Interviewer: The target is a DUF1579 domain-containing protein from Burkholderiales.

Target sequence: MKLRSMAAAIFVAIAWPALAQPIDGRGGRFEDDLISNMEGRWSVTRQIRGTTVHNELNASWALAHQFLQVHMKDTQVPARYEALVLIGYVYSSQEYVAHWTDSFGAKFSAVGRGKRTGNMIEFRFEYPDGPFFNTFTWDPLSKTWQLRMESQASDGKRSLFAVDTLQRL

Starting minibinder: LNLELSDNDEDVDEEFLAAMRQFVAENPPSEDNAELRELIQSVLGKADDDGDDDGKPPKVSTAAKRAFLYLLMIYESKQEQQQ

Designer: All structures and binding changes here are computed predictions, not measurements.

Interviewer: In binder helix 3, K65 rests against the target's F108. True or false: K65M changes predicted binding very little.

Designer: False; predicted binding deteriorates sharply, and the variant has no reliable docked position. Methionine could plausibly cover an aromatic ring as lysine's stem does, so the lost charge may matter, but the contacts don't explain it. The starting design remains our baseline, the best so far.

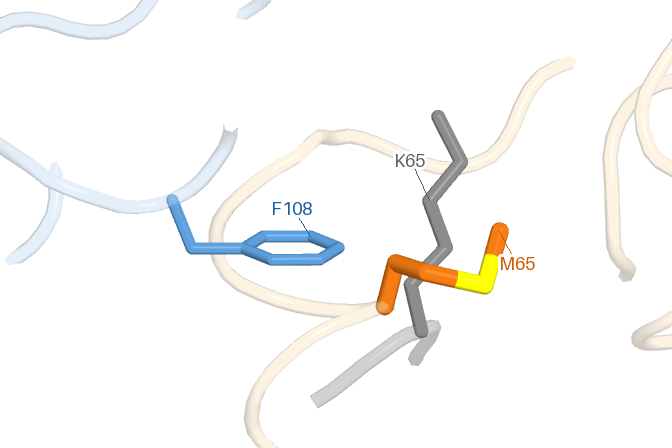
K65M is shown beside target F108, with the old side chain gray, the new one orange and target residues blue. Here and below, any dashes link polar atoms that lie close in one sampled model; the text counts only contacts that most of the models share.

Interviewer: Binder L71, also in helix 3, just grazes the target's I48, R49 and T51. Is L71F deleterious to binding?

Designer: Yes, it is predicted to be severely deleterious, again with no trustworthy placement on the target. A rigid ring may fit poorly at this edge of the interface. L71 stays.

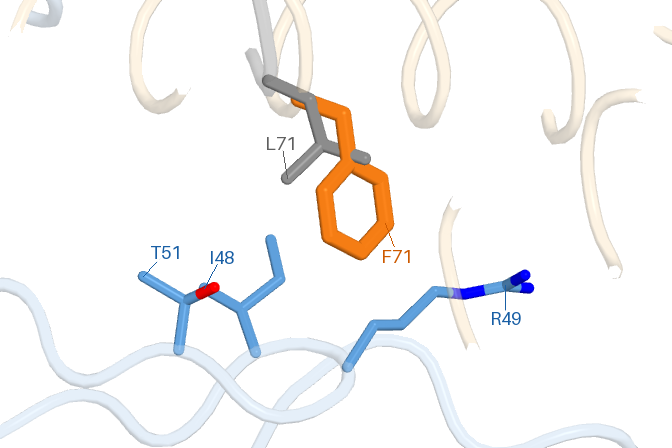
L71F is shown with target I48, R49 and T51.

Interviewer: Binder E35, in helix 2, makes only glancing contact with target R49 and T51. I'm worried E35N might wreck binding. Should I be?

Designer: No, the prediction is that it enhances binding. N35 hydrogen-bonds to T51 and the backbone of R49, while binder A63 gains contact with target F132. The shorter amide can donate hydrogen bonds as well as accept them, which probably suits this site better than a carboxylate. This variant becomes the baseline.

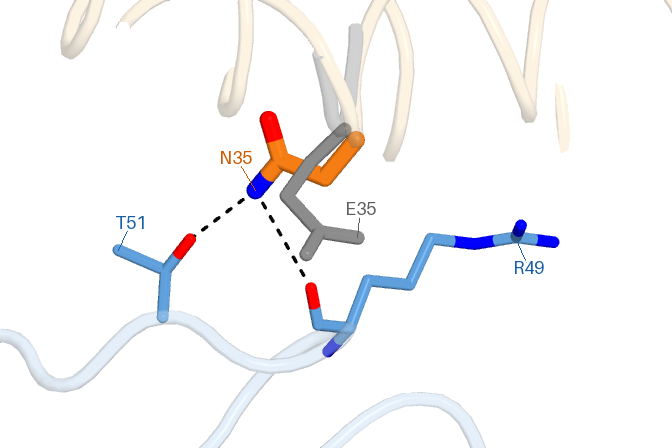
E35N is shown with target R49 and T51.

Interviewer: In helix 3, binder T62 lies against target Y127 and hydrogen-bonds to D129 through both side chain and backbone. Binder E80 forms a salt bridge with target R80. Does combining T62K and E80W leave binding unchanged?

Designer: No, computed binding drops a long way. K62 keeps the Y127 contact and backbone bond and reaches the backbone of target K107, but the side-chain bond to D129 goes. W80 finds no lasting partner, and binder R66 loses a hydrogen bond to Y127. Either mutation could be responsible, and neither is kept.

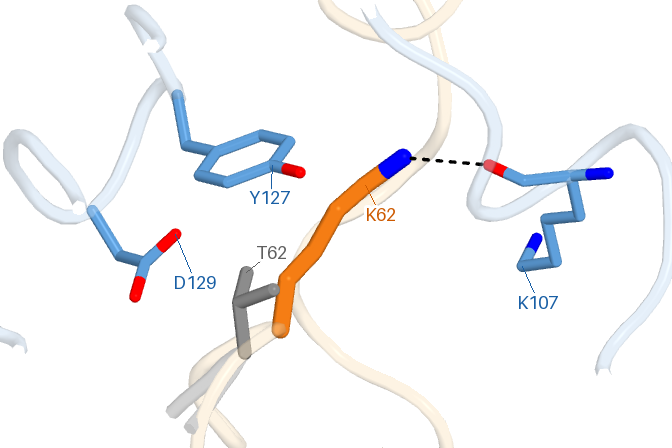
T62K is shown with target K107, Y127 and D129.

Interviewer: Binder A67, in helix 3, brushes target R49 and F161. Is A67I an improvement or a regression over the baseline?

Designer: A predicted regression. Isoleucine does pack against both residues, and binder R66 gains contact with target F132. But the binder's L39 leaves R49, its A63 leaves F132, and its R66 loses the bond to Y127. The branched side chain may fill space at its neighbours' expense, so alanine stays.

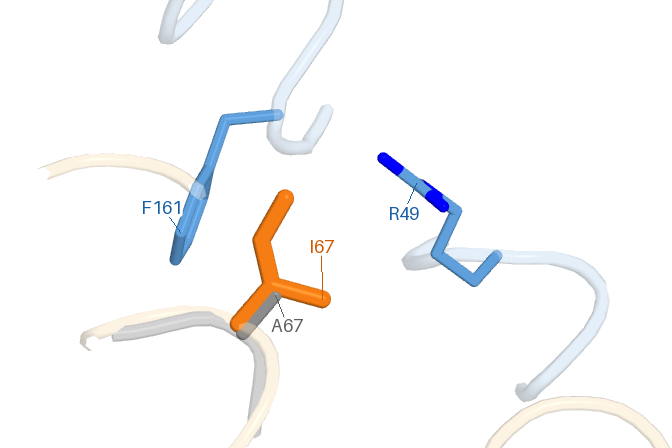
A67I is shown with target R49 and F161.

Interviewer: Binder Y70, in helix 3, hydrogen-bonds to target R46 and nestles against R46, I48, Y81 and F104. True or false: Y70L makes little difference to binding.

Designer: False; modelled binding deteriorates greatly. Leucine still touches I48, Y81 and F104 and adds F161, but loses R46 entirely. Binder R66 also loses its bond to Y127. This site seems to need tyrosine's broad ring and polar tip, so we retain Y70.

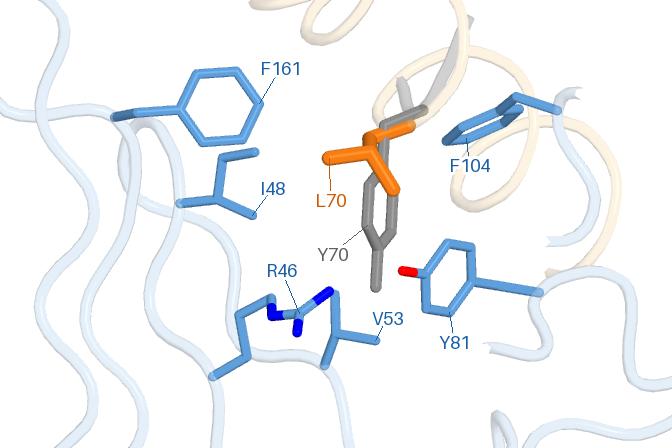
Y70L is shown with target R46, I48, V53, Y81, F104 and F161.

Interviewer: With N35 in the baseline, binder L71 sits against target R49. Is L71F deleterious in this setting?

Designer: Yes, binding is predicted to suffer, though less drastically than before. The ring touches both I48 and R49, so the contacts alone don't explain the loss. Poor shape fit remains a possibility, and leucine stays.

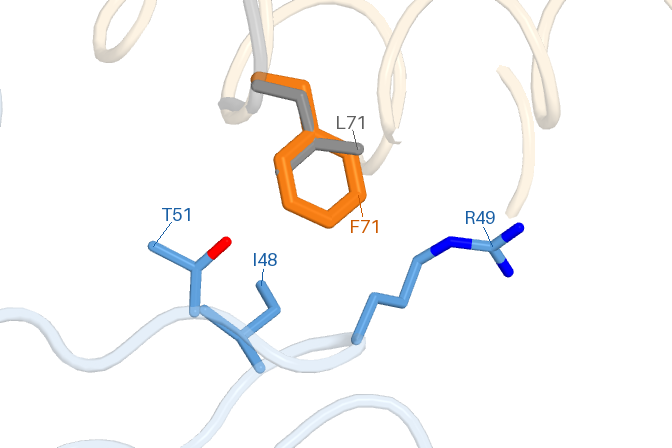
L71F on the N35 baseline is shown with target I48, R49 and T51.

Interviewer: Binder N35 has its hydrogen bonds to target T51 and the R49 backbone. Should I worry that N35Y might wreck binding?

Designer: There is reason to, as binding is predicted to worsen. Tyrosine lies against target R49 and G50 but makes neither bond, and binder L39 loses its R49 contact. Together with the glutamate result, this suggests a need for a short, well-placed polar group. We keep N35.

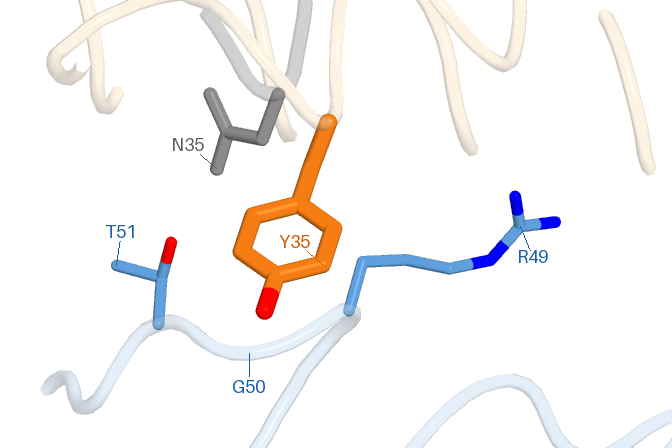
N35Y is shown with target R49, G50 and T51.

Interviewer: Binder I74, in helix 3, packs against target T51 and V53. Does I74L leave binding unchanged?

Designer: Yes, essentially unchanged in the prediction. Leucine keeps V53 and gives up T51. A similarly sized hydrophobic side chain apparently serves about as well, and the baseline keeps I74.

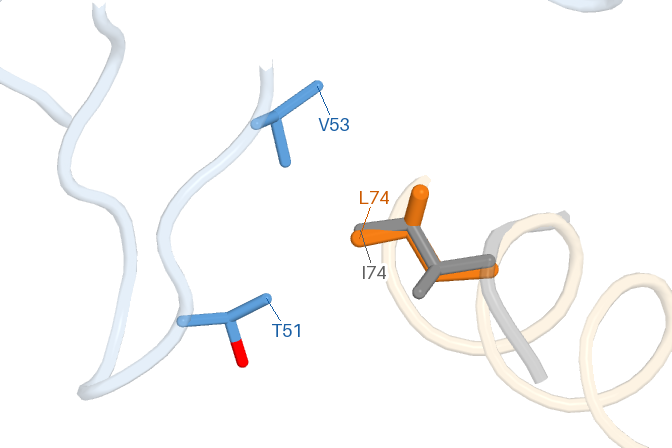
I74L is shown with target T51 and V53.

Interviewer: Binder L39, in helix 2, touches target R49, and binder K65 touches target F108. Is L39M with K65E a step forward or back?

Designer: A large step back in predicted binding, with no dependable docking. Both variants that remove K65 fare very badly, which casts suspicion on the charge reversal, but L39M is never tested alone and may contribute. Neither mutation carries forward.

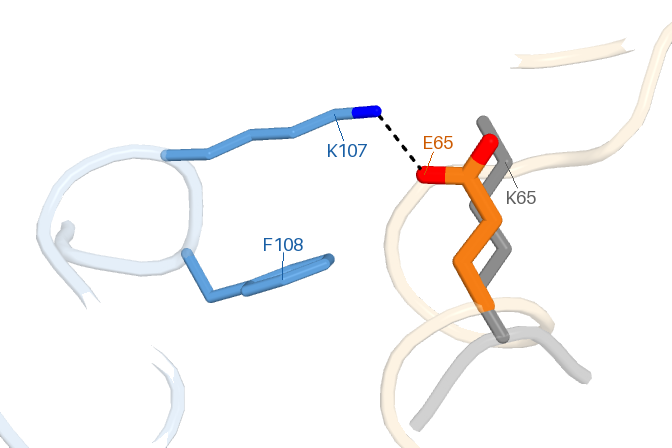
K65E is shown with target K107 and F108.

Interviewer: Back at binder A67, with its light contact to target R49 and F161, true or false: A67N hardly alters binding.

Designer: False; computed binding deteriorates. Asparagine packs against F161 but gains no hydrogen bond, while binder R66 loses contact with F161 and binder L71 with R49. Its amide may be too short to reach a partner, yet bulky enough to disturb the neighbours. Alanine remains.

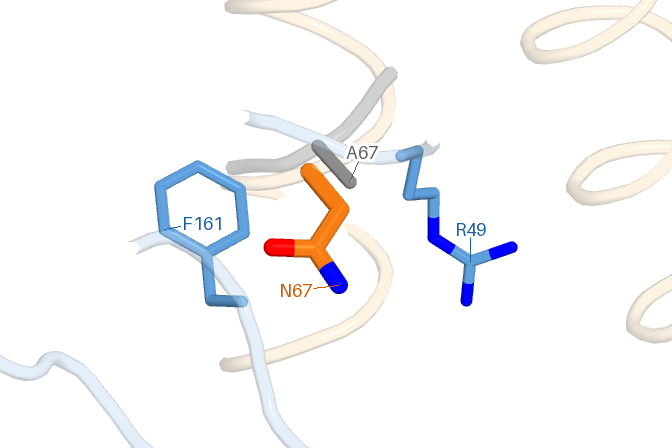
A67N is shown with target R49 and F161.

Interviewer: Binder R66, in helix 3, packs against target F108 and F161 and hydrogen-bonds to Y127 and the F108 backbone. Is R66M deleterious?

Designer: No, it is predicted to be advantageous. Methionine gives up both hydrogen bonds and settles against F132 and F161. Among so many aromatic rings, a flexible nonpolar chain probably fits better than a charged group that is costly to strip of water. M66 joins the baseline.

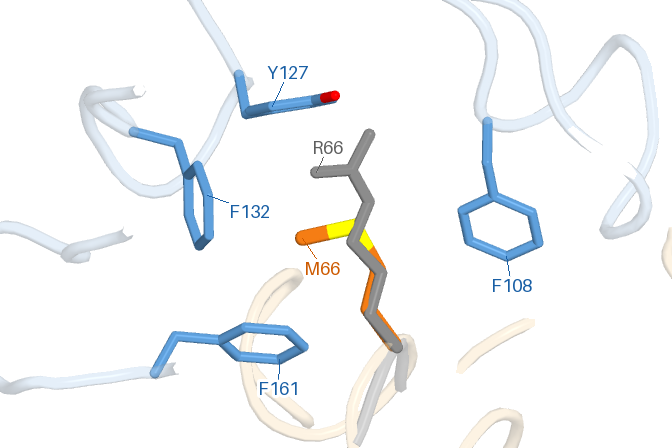
R66M is shown with target F108, Y127, F132 and F161.

Interviewer: From helix 1, binder F16 contacts target F108. I'm worried about F16L. Should I be?

Designer: Yes, binding is expected to weaken. Leucine makes no consistent contact with the target, and binder L39 slips off R49. The larger ring is probably needed to reach F108, so F16 stays.

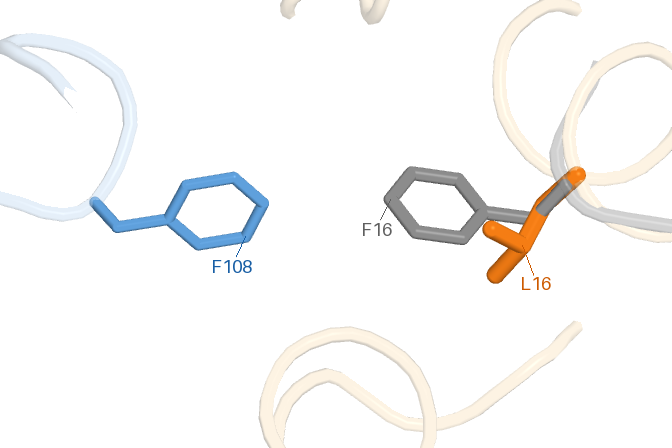
F16L is shown with target F108.

Interviewer: In the current baseline, binder A67 packs against target F161. Does A67Q leave binding where it is?

Designer: Yes, predicted binding is about the same. Glutamine touches R49 and F161 and hydrogen-bonds to R49 and the F161 backbone. Its extra reach seems to find partners that asparagine misses, though the bonds may only repay the cost of ordering and dehydrating it. The baseline is unchanged.

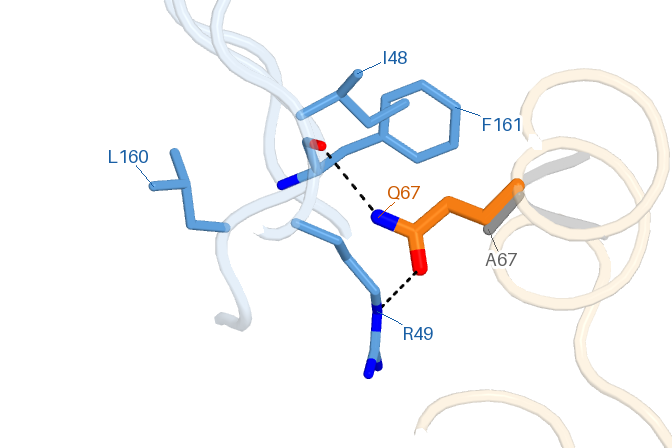
A67Q is shown with target I48, R49, L160 and F161.

Interviewer: Binder L69, in helix 3, lies against target F104 and F108. Is L69M an improvement or a regression?

Designer: An improvement, according to the prediction. Methionine touches the same two rings, and binder M66 now reaches F104 too. An unbranched chain may let both side chains settle more closely into this aromatic patch. This variant is the new baseline.

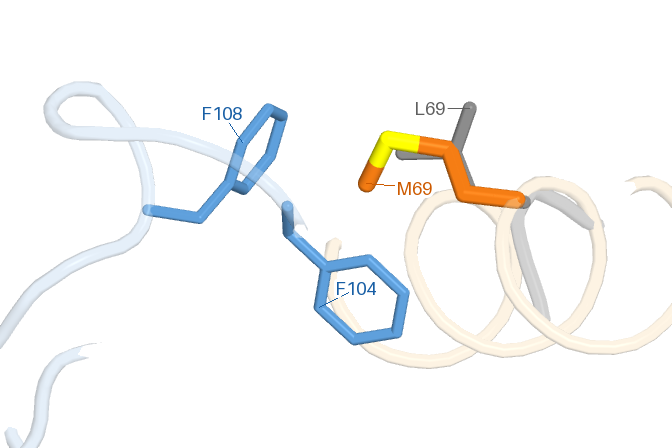
L69M is shown with target F104 and F108.

Interviewer: Binder S30 sits in a loop with no persistent target contact. True or false: S30T changes binding very little.

Designer: True, as modelled. Threonine makes no persistent contact either, as one might expect of a conservative swap away from the interface. We stay with S30.

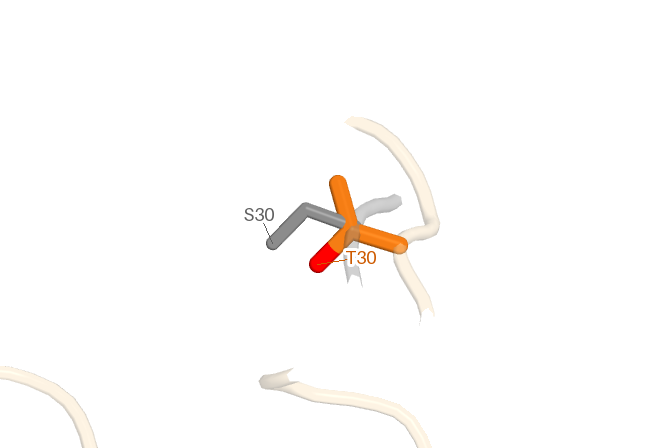
S30T is shown with no target residue near enough to draw.

Interviewer: Binder S42, in helix 2, has no regular target contact, and binder A67 touches target F161. Is S42E together with A67Q deleterious?

Designer: No, the pair is predicted to be advantageous, and both are kept. E42 forms a salt bridge with target R49. Q67 again packs against R49 and F161 and bonds to R49 and the F161 backbone, while binder M66 gains contact with F108. The acid and amide may hold the arginine cooperatively. A67Q alone is neutral on the earlier baseline, which hints at a role for E42, but no variant isolates S42E.

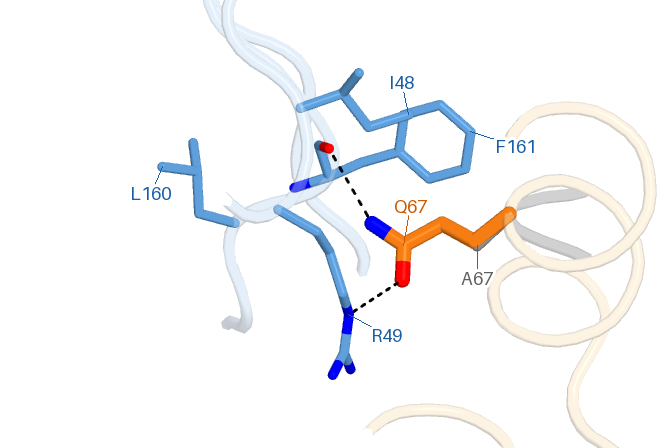
A67Q, from the variant that also carries S42E, is shown with target I48, R49, L160 and F161.

Interviewer: Which design is best overall?

Designer: That last variant, carrying E35N, S42E, R66M, A67Q and L69M. Its predicted binding is far better than the starting design's, and its interface is modelled with confidence.

Final sequence: LNLELSDNDEDVDEEFLAAMRQFVAENPPSEDNANLRELIQEVLGKADDDGDDDGKPPKVSTAAKMQFMYLLMIYESKQEQQQ

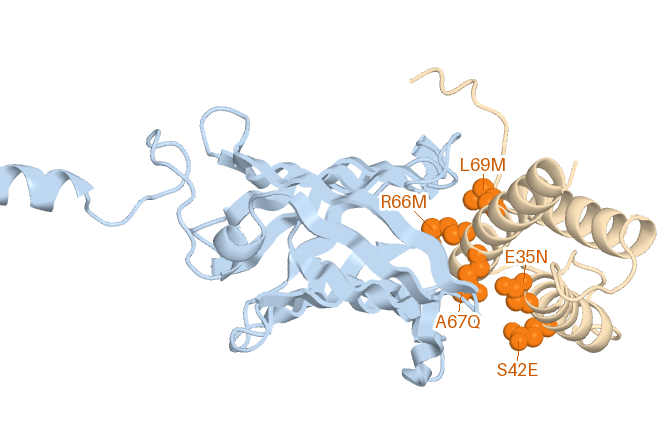
The whole final complex is shown with the target pale blue, the binder pale orange and the side chains that differ from the start as orange spheres.

Interviewer: What does this target want from a binder?

Designer: The predictions favor flexible nonpolar side chains, here methionines at binder positions 66 and 69, against the target's aromatic patch of F104, F108, F132 and F161. Binder F16 and K65 also meet F108 and are best retained. Position 70 favors tyrosine, which packs broadly and bonds to target R46, while 74 accepts isoleucine or leucine against target V53.

Around target R49, they favor precisely placed polar groups: asparagine at binder position 35, and glutamate at 42 together with glutamine at 67. Binder T62, bonded to target D129, is also worth preserving, though it is only ever changed as part of a pair.

They disfavor tyrosine at binder position 35, phenylalanine at 71, isoleucine or asparagine at 67, leucine at 16 or 70, and methionine at 65. Several of those mutations add contacts, so touching more of this target does not by itself mean better predicted binding.